Student: The target is a bacterial transcriptional regulator: MPRATVILREKVIDEEGNIVELTIWRVPVTSRAAEGVRYRLAFVRAGETTPAVLYDNHHPKGPHRHIEGVEEPYPFRGVDKLLVDFQADMRRIKGAGR

The starting binder is a nanobody: QVQLQESGGGLVQAGGSLTLSCAVSGLPLFPLAEGWFRQAPGKEREFVAAIKWLLEVTYYTDSVKGRFTISRDNAKNTVFLQMNSLKPEDTAVYYCAAERPGTSGSVSDPSSYDYWGQGTQVTVSS

Folding the sequences together gives this model.
Amino acid sequence: MPRATVILREKVIDEEGNIVELTIWRVPVTSRAAEGVRYRLAFVRAGETTPAVLYDNHHPKGPHRHIEGVEEPYPFRGVDKLLVDFQADMRRIKGAGR
Amino acid sequence: QVQLQESGGGLVQAGGSLTLSCAVSGLPLFPLAEGWFRQAPGKEREFVAAIKWLLEVTYYTDSVKGRFTISRDNAKNTVFLQMNSLKPEDTAVYYCAAERPGTSGSVSDPSSYDYWGQGTQVTVSS
Repeated sequence: MPRATVILREKVIDEEGNIVELTIWRVPVTSRAAEGVRYRLAFVRAGETTPAVLYDNHHPKGPHRHIEGVEEPYPFRGVDKLLVDFQADMRRIKGAGR
Repeated sequence: QVQLQESGGGLVQAGGSLTLSCAVSGLPLFPLAEGWFRQAPGKEREFVAAIKWLLEVTYYTDSVKGRFTISRDNAKNTVFLQMNSLKPEDTAVYYCAAERPGTSGSVSDPSSYDYWGQGTQVTVSS
């Protein structure tokens, strides 16, 4: 039986002071973890505490993403797609907030 | 099964250009740091360039700054090394490598990389 394992654990602060925090675990598939992973990906602007971009599947309503406080469902399509989607939103938000 | 496959090497005259590609497949951990190393005959493998693609941070050894550019195409899961203004001292076997995420190791340290390609020869004639 597979145990929970870290897929990704990274926290970085960019040159502008923004924080990117990424956590992805591979977990046993259960009714509460149907995706087989648990993840939280967050981009927080320098000096702020609320993420400008957040992807989280430990949300009470299931997998969600939050862009500038607006939440919407996020269908999980694999870890690679998750990371690419997060990067695209983060790049767009960084570009817009300059 | 993890595979890193380099291509694009060859023979080129000094001052010329080459683009190396590294296609990544079969990796169960998505690599956030990828790099290029090179090894000339009789020398140790040395760092050339690395990218942490998520934040688009790039790193270069001093001797290639301004001449080489590392980039990544996420859709193709492929890392590129654009090499311009090539010099005979750039002659080496070039290896691509991928780091496991979450390590605090230096991007310039080969021991920080878990996955390696087989290498592609670059020869720069004077």

How does it sit?

Tutor: Structures and outcomes here are computed, not measured, and rankings reflect how a model judges each predicted interface. Numbering runs sequentially along each chain.

On the target's strands, binder Leu29 touches Ile7, Leu32 touches Leu8, and Leu55 covers Val12 and Val20. Binder Leu54 reaches from strand residue Leu22 to helical Gln87 and Met90. Also on the target's helical surface, binder Phe30 meets Asp80, Trp53 lies against Leu83 and Gln87, and Glu56 forms a salt bridge with Arg91.

Student: What do Pro101→Trp and Gly102→Gln in CDR3 do?

Tutor: The variant ranks about the same, so the start remains the working design. Where proline grazes target Ile7 and Leu8, tryptophan covers Ile7, Val79, Asp80 and Leu83. Gln102 finds no lasting partner. Binder Leu29 loses target Ile7 and Leu54 loses Met90, perhaps offsetting the gains.

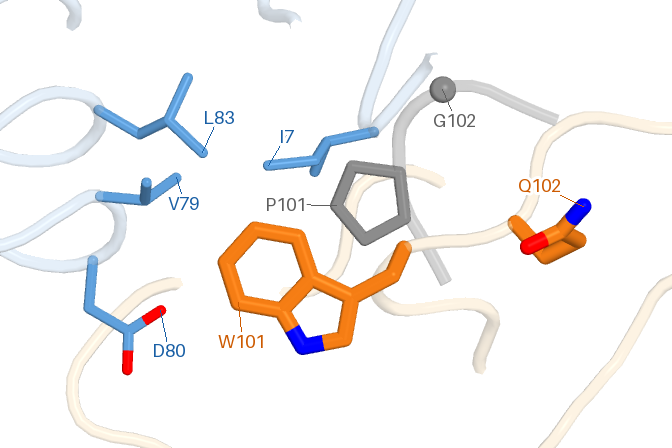
Pro101→Trp and Gly102→Gln near target Ile7, Val79, Asp80 and Leu83, with the old binder laid onto the new pose, old side chains gray, new ones orange and target residues blue. The close-ups each come from a single predicted structure, whose polar contacts are dashed; only those that persist from model to model count as bonds in the text.

Student: What about Leu32→Ile with Thr103→Glu?

Tutor: This ranks higher and becomes the working design. Either side chain at 32, in CDR1, rests on target Leu8, and neither at 103 holds a contact, so the benefit may be indirect. Binder Lys52 gains a salt bridge to target Glu10, while Leu54 and Leu55 add hydrophobic contacts with target Val20 and Phe43.

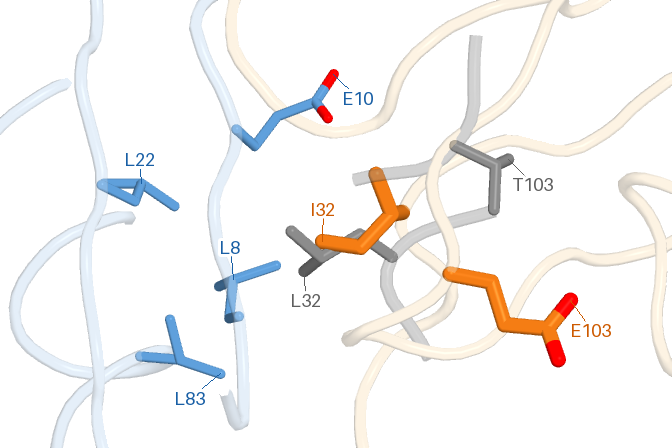
Leu32→Ile and Thr103→Glu with target Leu8, Glu10, Leu22 and Leu83.

Student: And Glu99→Arg with Ser104→Asp, both in CDR3?

Tutor: The pair ranks lower and is dropped. Unlike glutamate, Arg99 pairs with target Glu10. But Asp104 loses serine's light touch on target Arg9, and binder Leu55 leaves target Phe43. A new salt bridge does not guarantee a better interface.

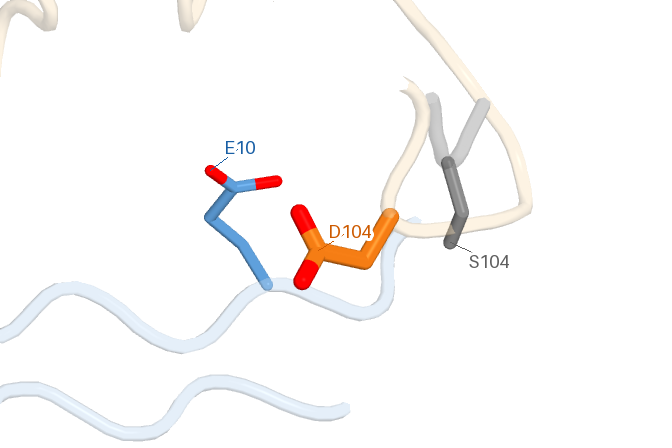
Ser104→Asp with target Glu10, the old binder laid onto the new pose.

Student: How do Ile32→Trp, Trp53→Gln and Val57→Asp fare?

Tutor: They rank far lower and are discarded. The old side chains lie against target Leu8, Gln87, and Val12 and Asp14, respectively. The variant cannot be placed reliably, so crowding at Leu8 or repulsion from Asp14 is only a guess.

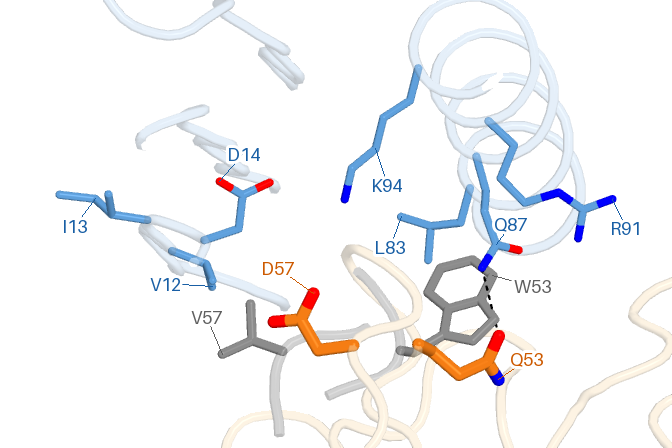
Trp53→Gln and Val57→Asp with target Val12, Asp14, Leu83 and Gln87.

Student: What happens with Phe30→Leu and Leu54→Trp?

Tutor: The variant ranks lower, so the working design stays. Leu30 brushes target Val79 and Leu83, where phenylalanine has no steady contact by now. Position 54, in CDR2, trades target Val20 and Leu22 for Leu83 and Gln87, and neighboring Leu55 loses target Asp14, Phe43 and Lys94. The large ring may draw this loop away from the strands.

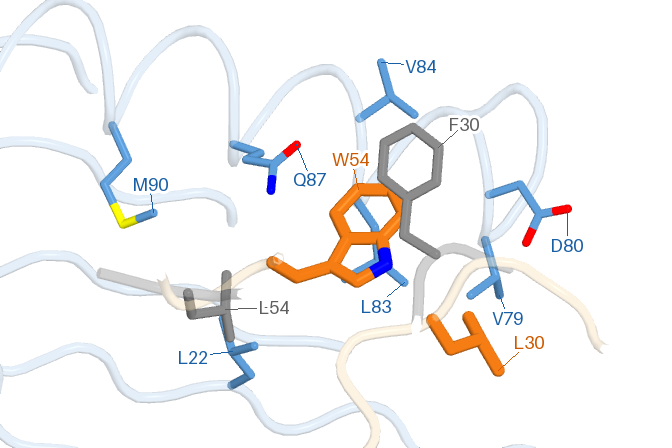
Leu54→Trp and Phe30→Leu with target Leu22, Val79, Leu83 and Gln87.

Student: And Ile32→Val with Lys52→Arg?

Tutor: These rank lower and are left behind. Isoleucine's contact with target Leu8 and lysine's bridge to Glu10 give way to an uncertain placement. Both edits preserve chemical character, suggesting that size or shape matters at one site or both.

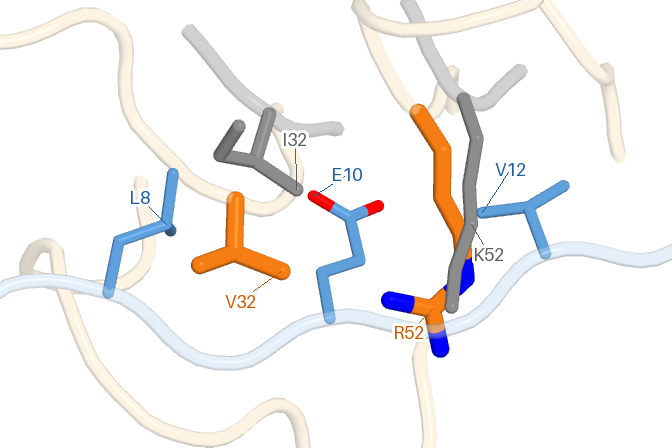
Lys52→Arg and Ile32→Val with target Leu8, Glu10 and Val12.

Student: What about Glu99→Arg, Pro101→Arg and Ser104→Asp together?

Tutor: This variant ranks higher, and all three edits carry forward. Arg101 replaces proline's faint strand contacts with a salt bridge to target Asp80 and packing against Leu83. Arg99 pairs with target Glu10. Despite lying near that same negative charge, binder Asp104 hydrogen-bonds backbone to backbone with target Arg9.

The other two edits rank lower without Arg101, so it makes the difference here, perhaps by anchoring CDR3 where its backbone can pair with the strand.

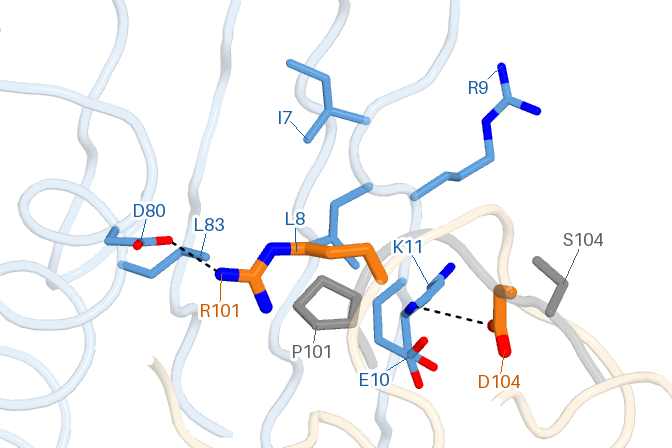
Ser104→Asp and Pro101→Arg with target Arg9, Glu10, Asp80 and Leu83.

Student: Where do Leu55→Tyr and Arg99→Phe rank?

Tutor: Far lower, and neither is kept. Tyrosine retains target Val12 and Val20 and hydrogen-bonds to Glu10, but gives up leucine's contacts with Asp14, Met90 and Lys94. Uncharged Phe99 cannot form the bridge to target Glu10. Binder Gly102 and Asp104 also lose backbone bonds to the strand, suggesting that both loops are disturbed.

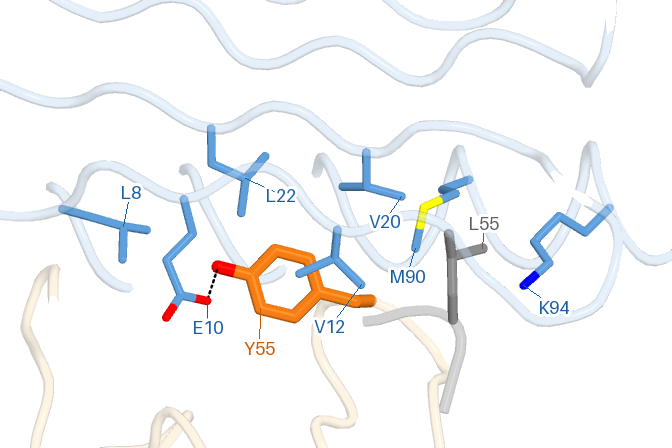
Leu55→Tyr with target Glu10, Val12, Val20, Met90 and Lys94.

Student: What comes of Leu29→Phe, Gly102→Val and Asp104→Glu?

Tutor: They rank far lower and are dropped. In the working design, Leu29 skims target Asp80, Gly102 bonds to the backbone of target Ile7 and Arg9, and Asp104 to that of Arg9. No dependable arrangement emerges for the variant. Branched valine may obstruct this close pairing, though the edits cannot be separated.

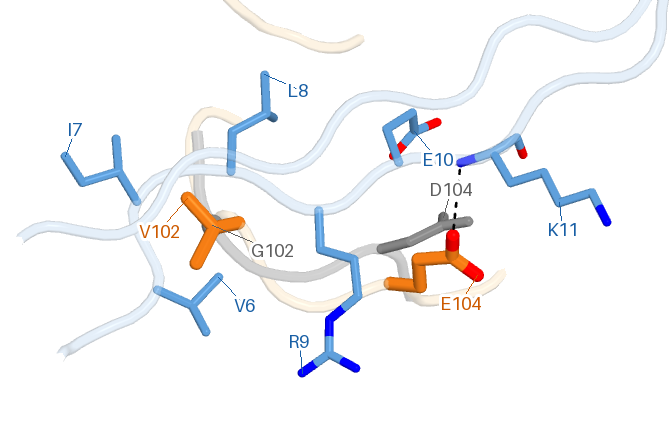
Gly102→Val and Asp104→Glu with target Val6 through Lys11.

Student: And Arg101→Lys with Gly102→Asn?

Tutor: This also ranks far lower, leaving the working design unchanged. Its position is too uncertain to show whether the bridge to target Asp80 or the strand pairing survives. Lysine keeps the charge but lacks arginine's broad hydrogen-bonding tip, and asparagine needs more room than glycine. Either could matter.

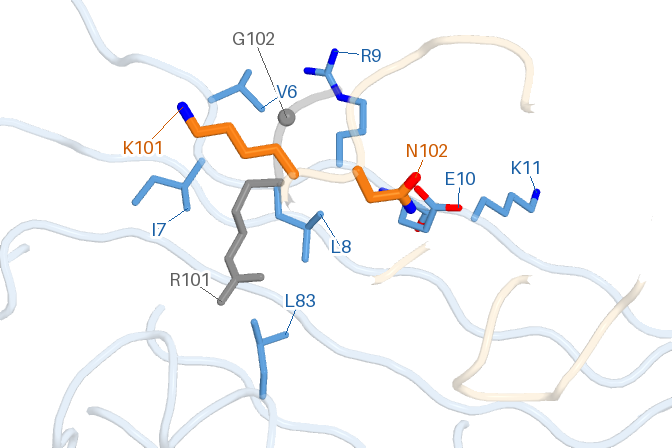
Gly102→Asn and Arg101→Lys laid onto the earlier design's pose, with target Ile7, Arg9 and Leu83.

Student: How about Lys52→Leu and Asp104→Ile?

Tutor: A far lower ranking rules them out. Both old residues touch target Glu10, and the variant has no trustworthy placement. Leucine cannot replace lysine's salt bridge, and isoleucine might disturb the backbone bond to target Arg9. Removing the like charge beside Glu10 evidently does not compensate.

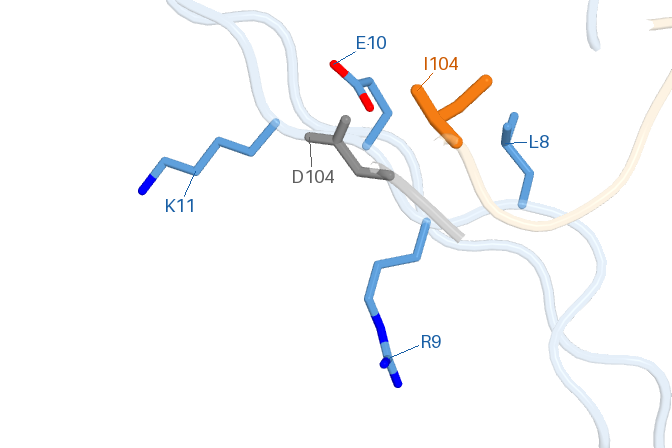
Asp104→Ile with target Leu8, Arg9, Glu10 and Lys11.

Student: What do Arg99→His and Gly102→Ile give?

Tutor: The variant ranks far lower and is set aside. Its contacts are unresolved, but shorter, mostly neutral histidine probably replaces arginine poorly opposite target Glu10, and isoleucine may crowd glycine's place beside Ile7 and Arg9.

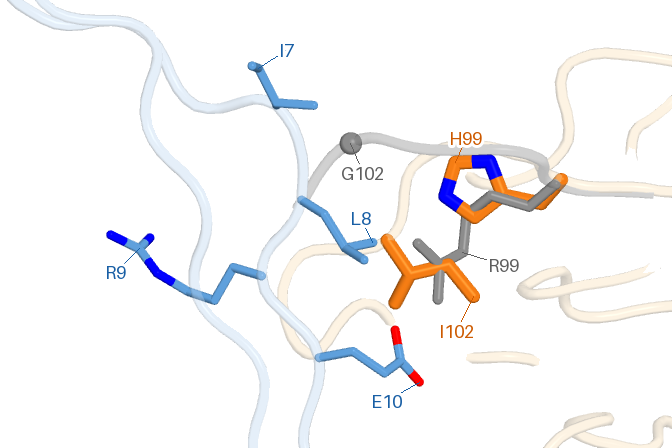
Gly102→Ile and Arg99→His laid onto the earlier design's pose, with target Ile7 through Glu10.

Student: And Leu55→Met with Gly102→Glu?

Tutor: Again the ranking is far lower, and the working design stands. There is no reliable fit to inspect. Flexible methionine may suit the patch around target Val20 and Met90 less well than leucine, or glutamate may disrupt the pairing glycine makes with the strand.

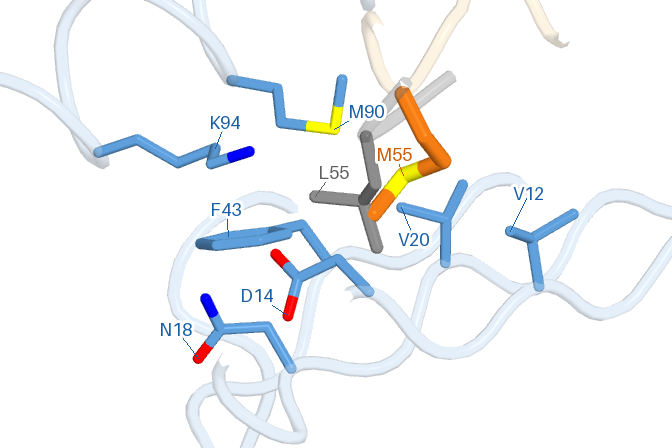
Leu55→Met with target Val12, Val20, Phe43 and Met90.

Student: What about Leu29→Val and Pro110→Glu?

Tutor: They rank higher and join the working design. In CDR1, leucine only grazes target Asp80, whereas compact valine settles against Asp80 and Val84. Binder Leu54 also gains target Phe86. Position 110 has no steady contact either way, so the contacts point to valine without isolating it.

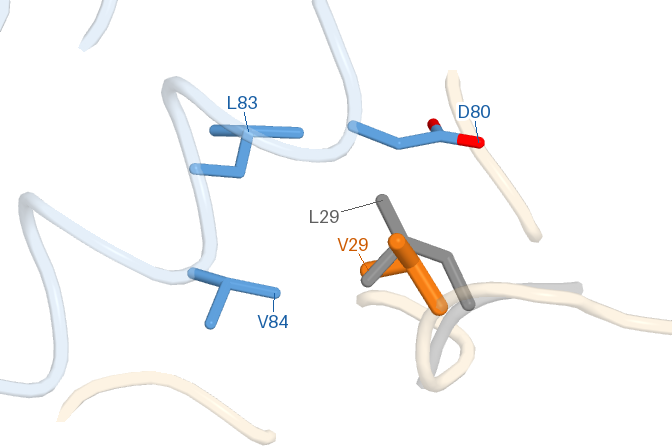
Leu29→Val with target Asp80, Leu83 and Val84.

Student: How do Pro31→Ile, Trp53→Val and Glu56→Gly fare?

Tutor: The variant ranks higher and becomes the working design. Position 31 still has no stable partner, Val53 gives up most of tryptophan's contact with target Leu83 and Gln87, and Gly56 loses the bridge to Arg91. However, binder Phe30 now lies against target Leu83 and Gln87, and its backbone hydrogen-bonds to Asp80. Removing a bulky ring and a rigid proline may let it settle onto the helix.

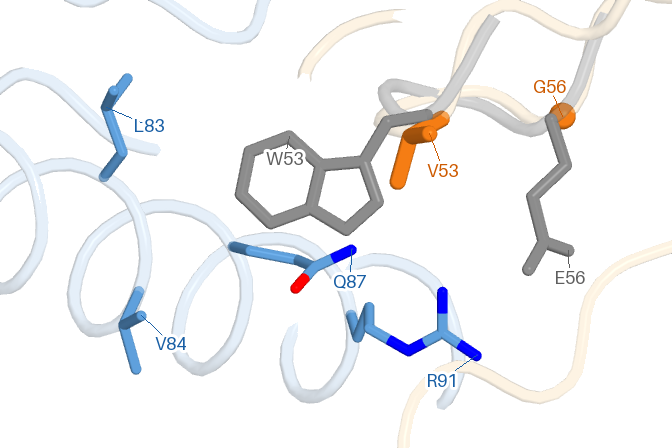
Trp53→Val and Glu56→Gly with target Leu83, Val84, Gln87 and Arg91.

Student: And Pro28→Thr, Glu34→Met and Arg100→His?

Tutor: The ranking is essentially level, so they are not adopted. Position 28 still brushes target Asp80, and 34 still holds no contact. Histidine loses arginine's salt bridge to Asp80, while binder framework residue Asn74 gains a hydrogen bond to target Arg91. These changes may cancel.

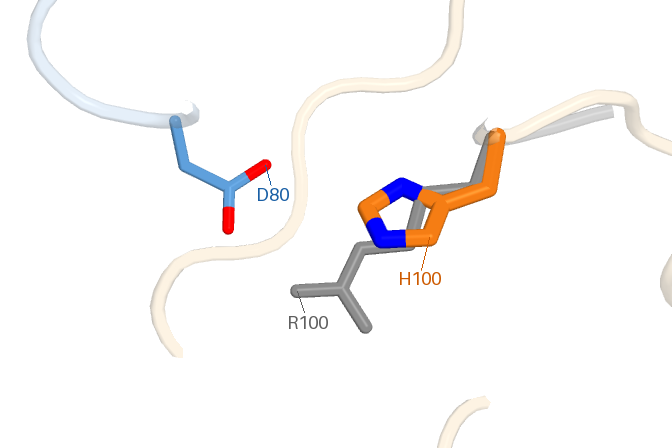
Arg100→His with target Asp80.

Student: What happens with Phe30→Trp and Arg101→Trp?

Tutor: The pair ranks far lower and is not kept. Trp30 retains only a glancing touch on target Asp80, losing phenylalanine's broad helix contact. Trp101 adds target Leu8 and Leu83 but exchanges the Asp80 salt bridge for a hydrogen bond. Binder Ile32, Arg99 and Gly102 all lose strand contacts, suggesting that the added bulk displaces the loops.

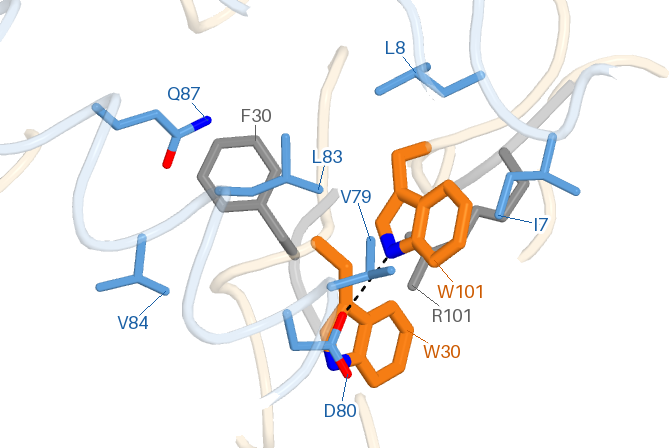
Arg101→Trp and Phe30→Trp with target Ile7, Leu8, Asp80, Leu83 and Gln87.

Student: Which design is best overall?

Tutor: The working design, which ranks far higher than the start and has a confidently predicted interface: QVQLQESGGGLVQAGGSLTLSCAVSGLPVFIIAEGWFRQAPGKEREFVAAIKVLLGVTYYTDSVKGRFTISRDNAKNTVFLQMNSLKPEDTAVYYCAARRRGEDGSVSDESSYDYWGQGTQVTVSS

It carries Leu29→Val, Pro31→Ile, Leu32→Ile, Trp53→Val, Glu56→Gly, Glu99→Arg, Pro101→Arg, Thr103→Glu, Ser104→Asp and Pro110→Glu.

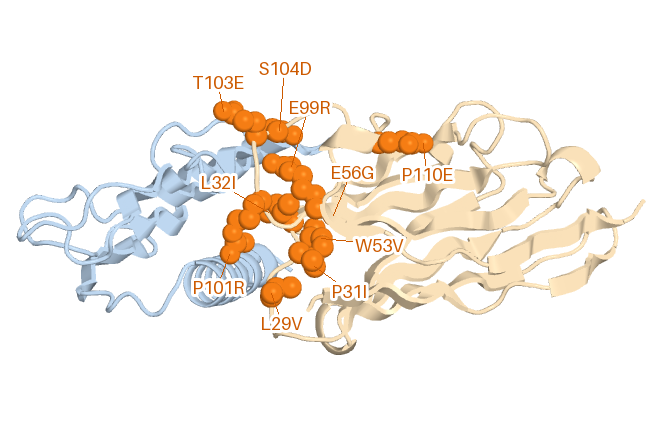
The whole final complex, with the target pale blue, the binder pale orange and side chains that differ from the start as orange spheres.

Student: So what does this target want from a binder?

Tutor: The predictions favor hydrophobic side chains of fitting size: binder Phe30 on the helix at target Leu83 and Val84, Ile32 on Leu8, Leu54 and Leu55 around Val20 and Met90, and Val57 on Val12. They favor positive charges opposite the target's acids, with binder Lys52 and Arg99 at Glu10, and Arg101 and the seemingly more replaceable Arg100 at Asp80. They also favor CDR3 pairing with the strand through the backbones of Gly102 and Asp104, while binder Glu103 forms a salt bridge with target Arg9.

They argue against replacing Gly102 once that pairing exists, although glutamine is tolerated before it forms. Variants with larger aromatic residues at binder positions 30, 32, 54 or 55 also rank lower. Each of these edits comes with others, so the cautions are inferences, but the pattern favors leaving the loops room to lie close to the target.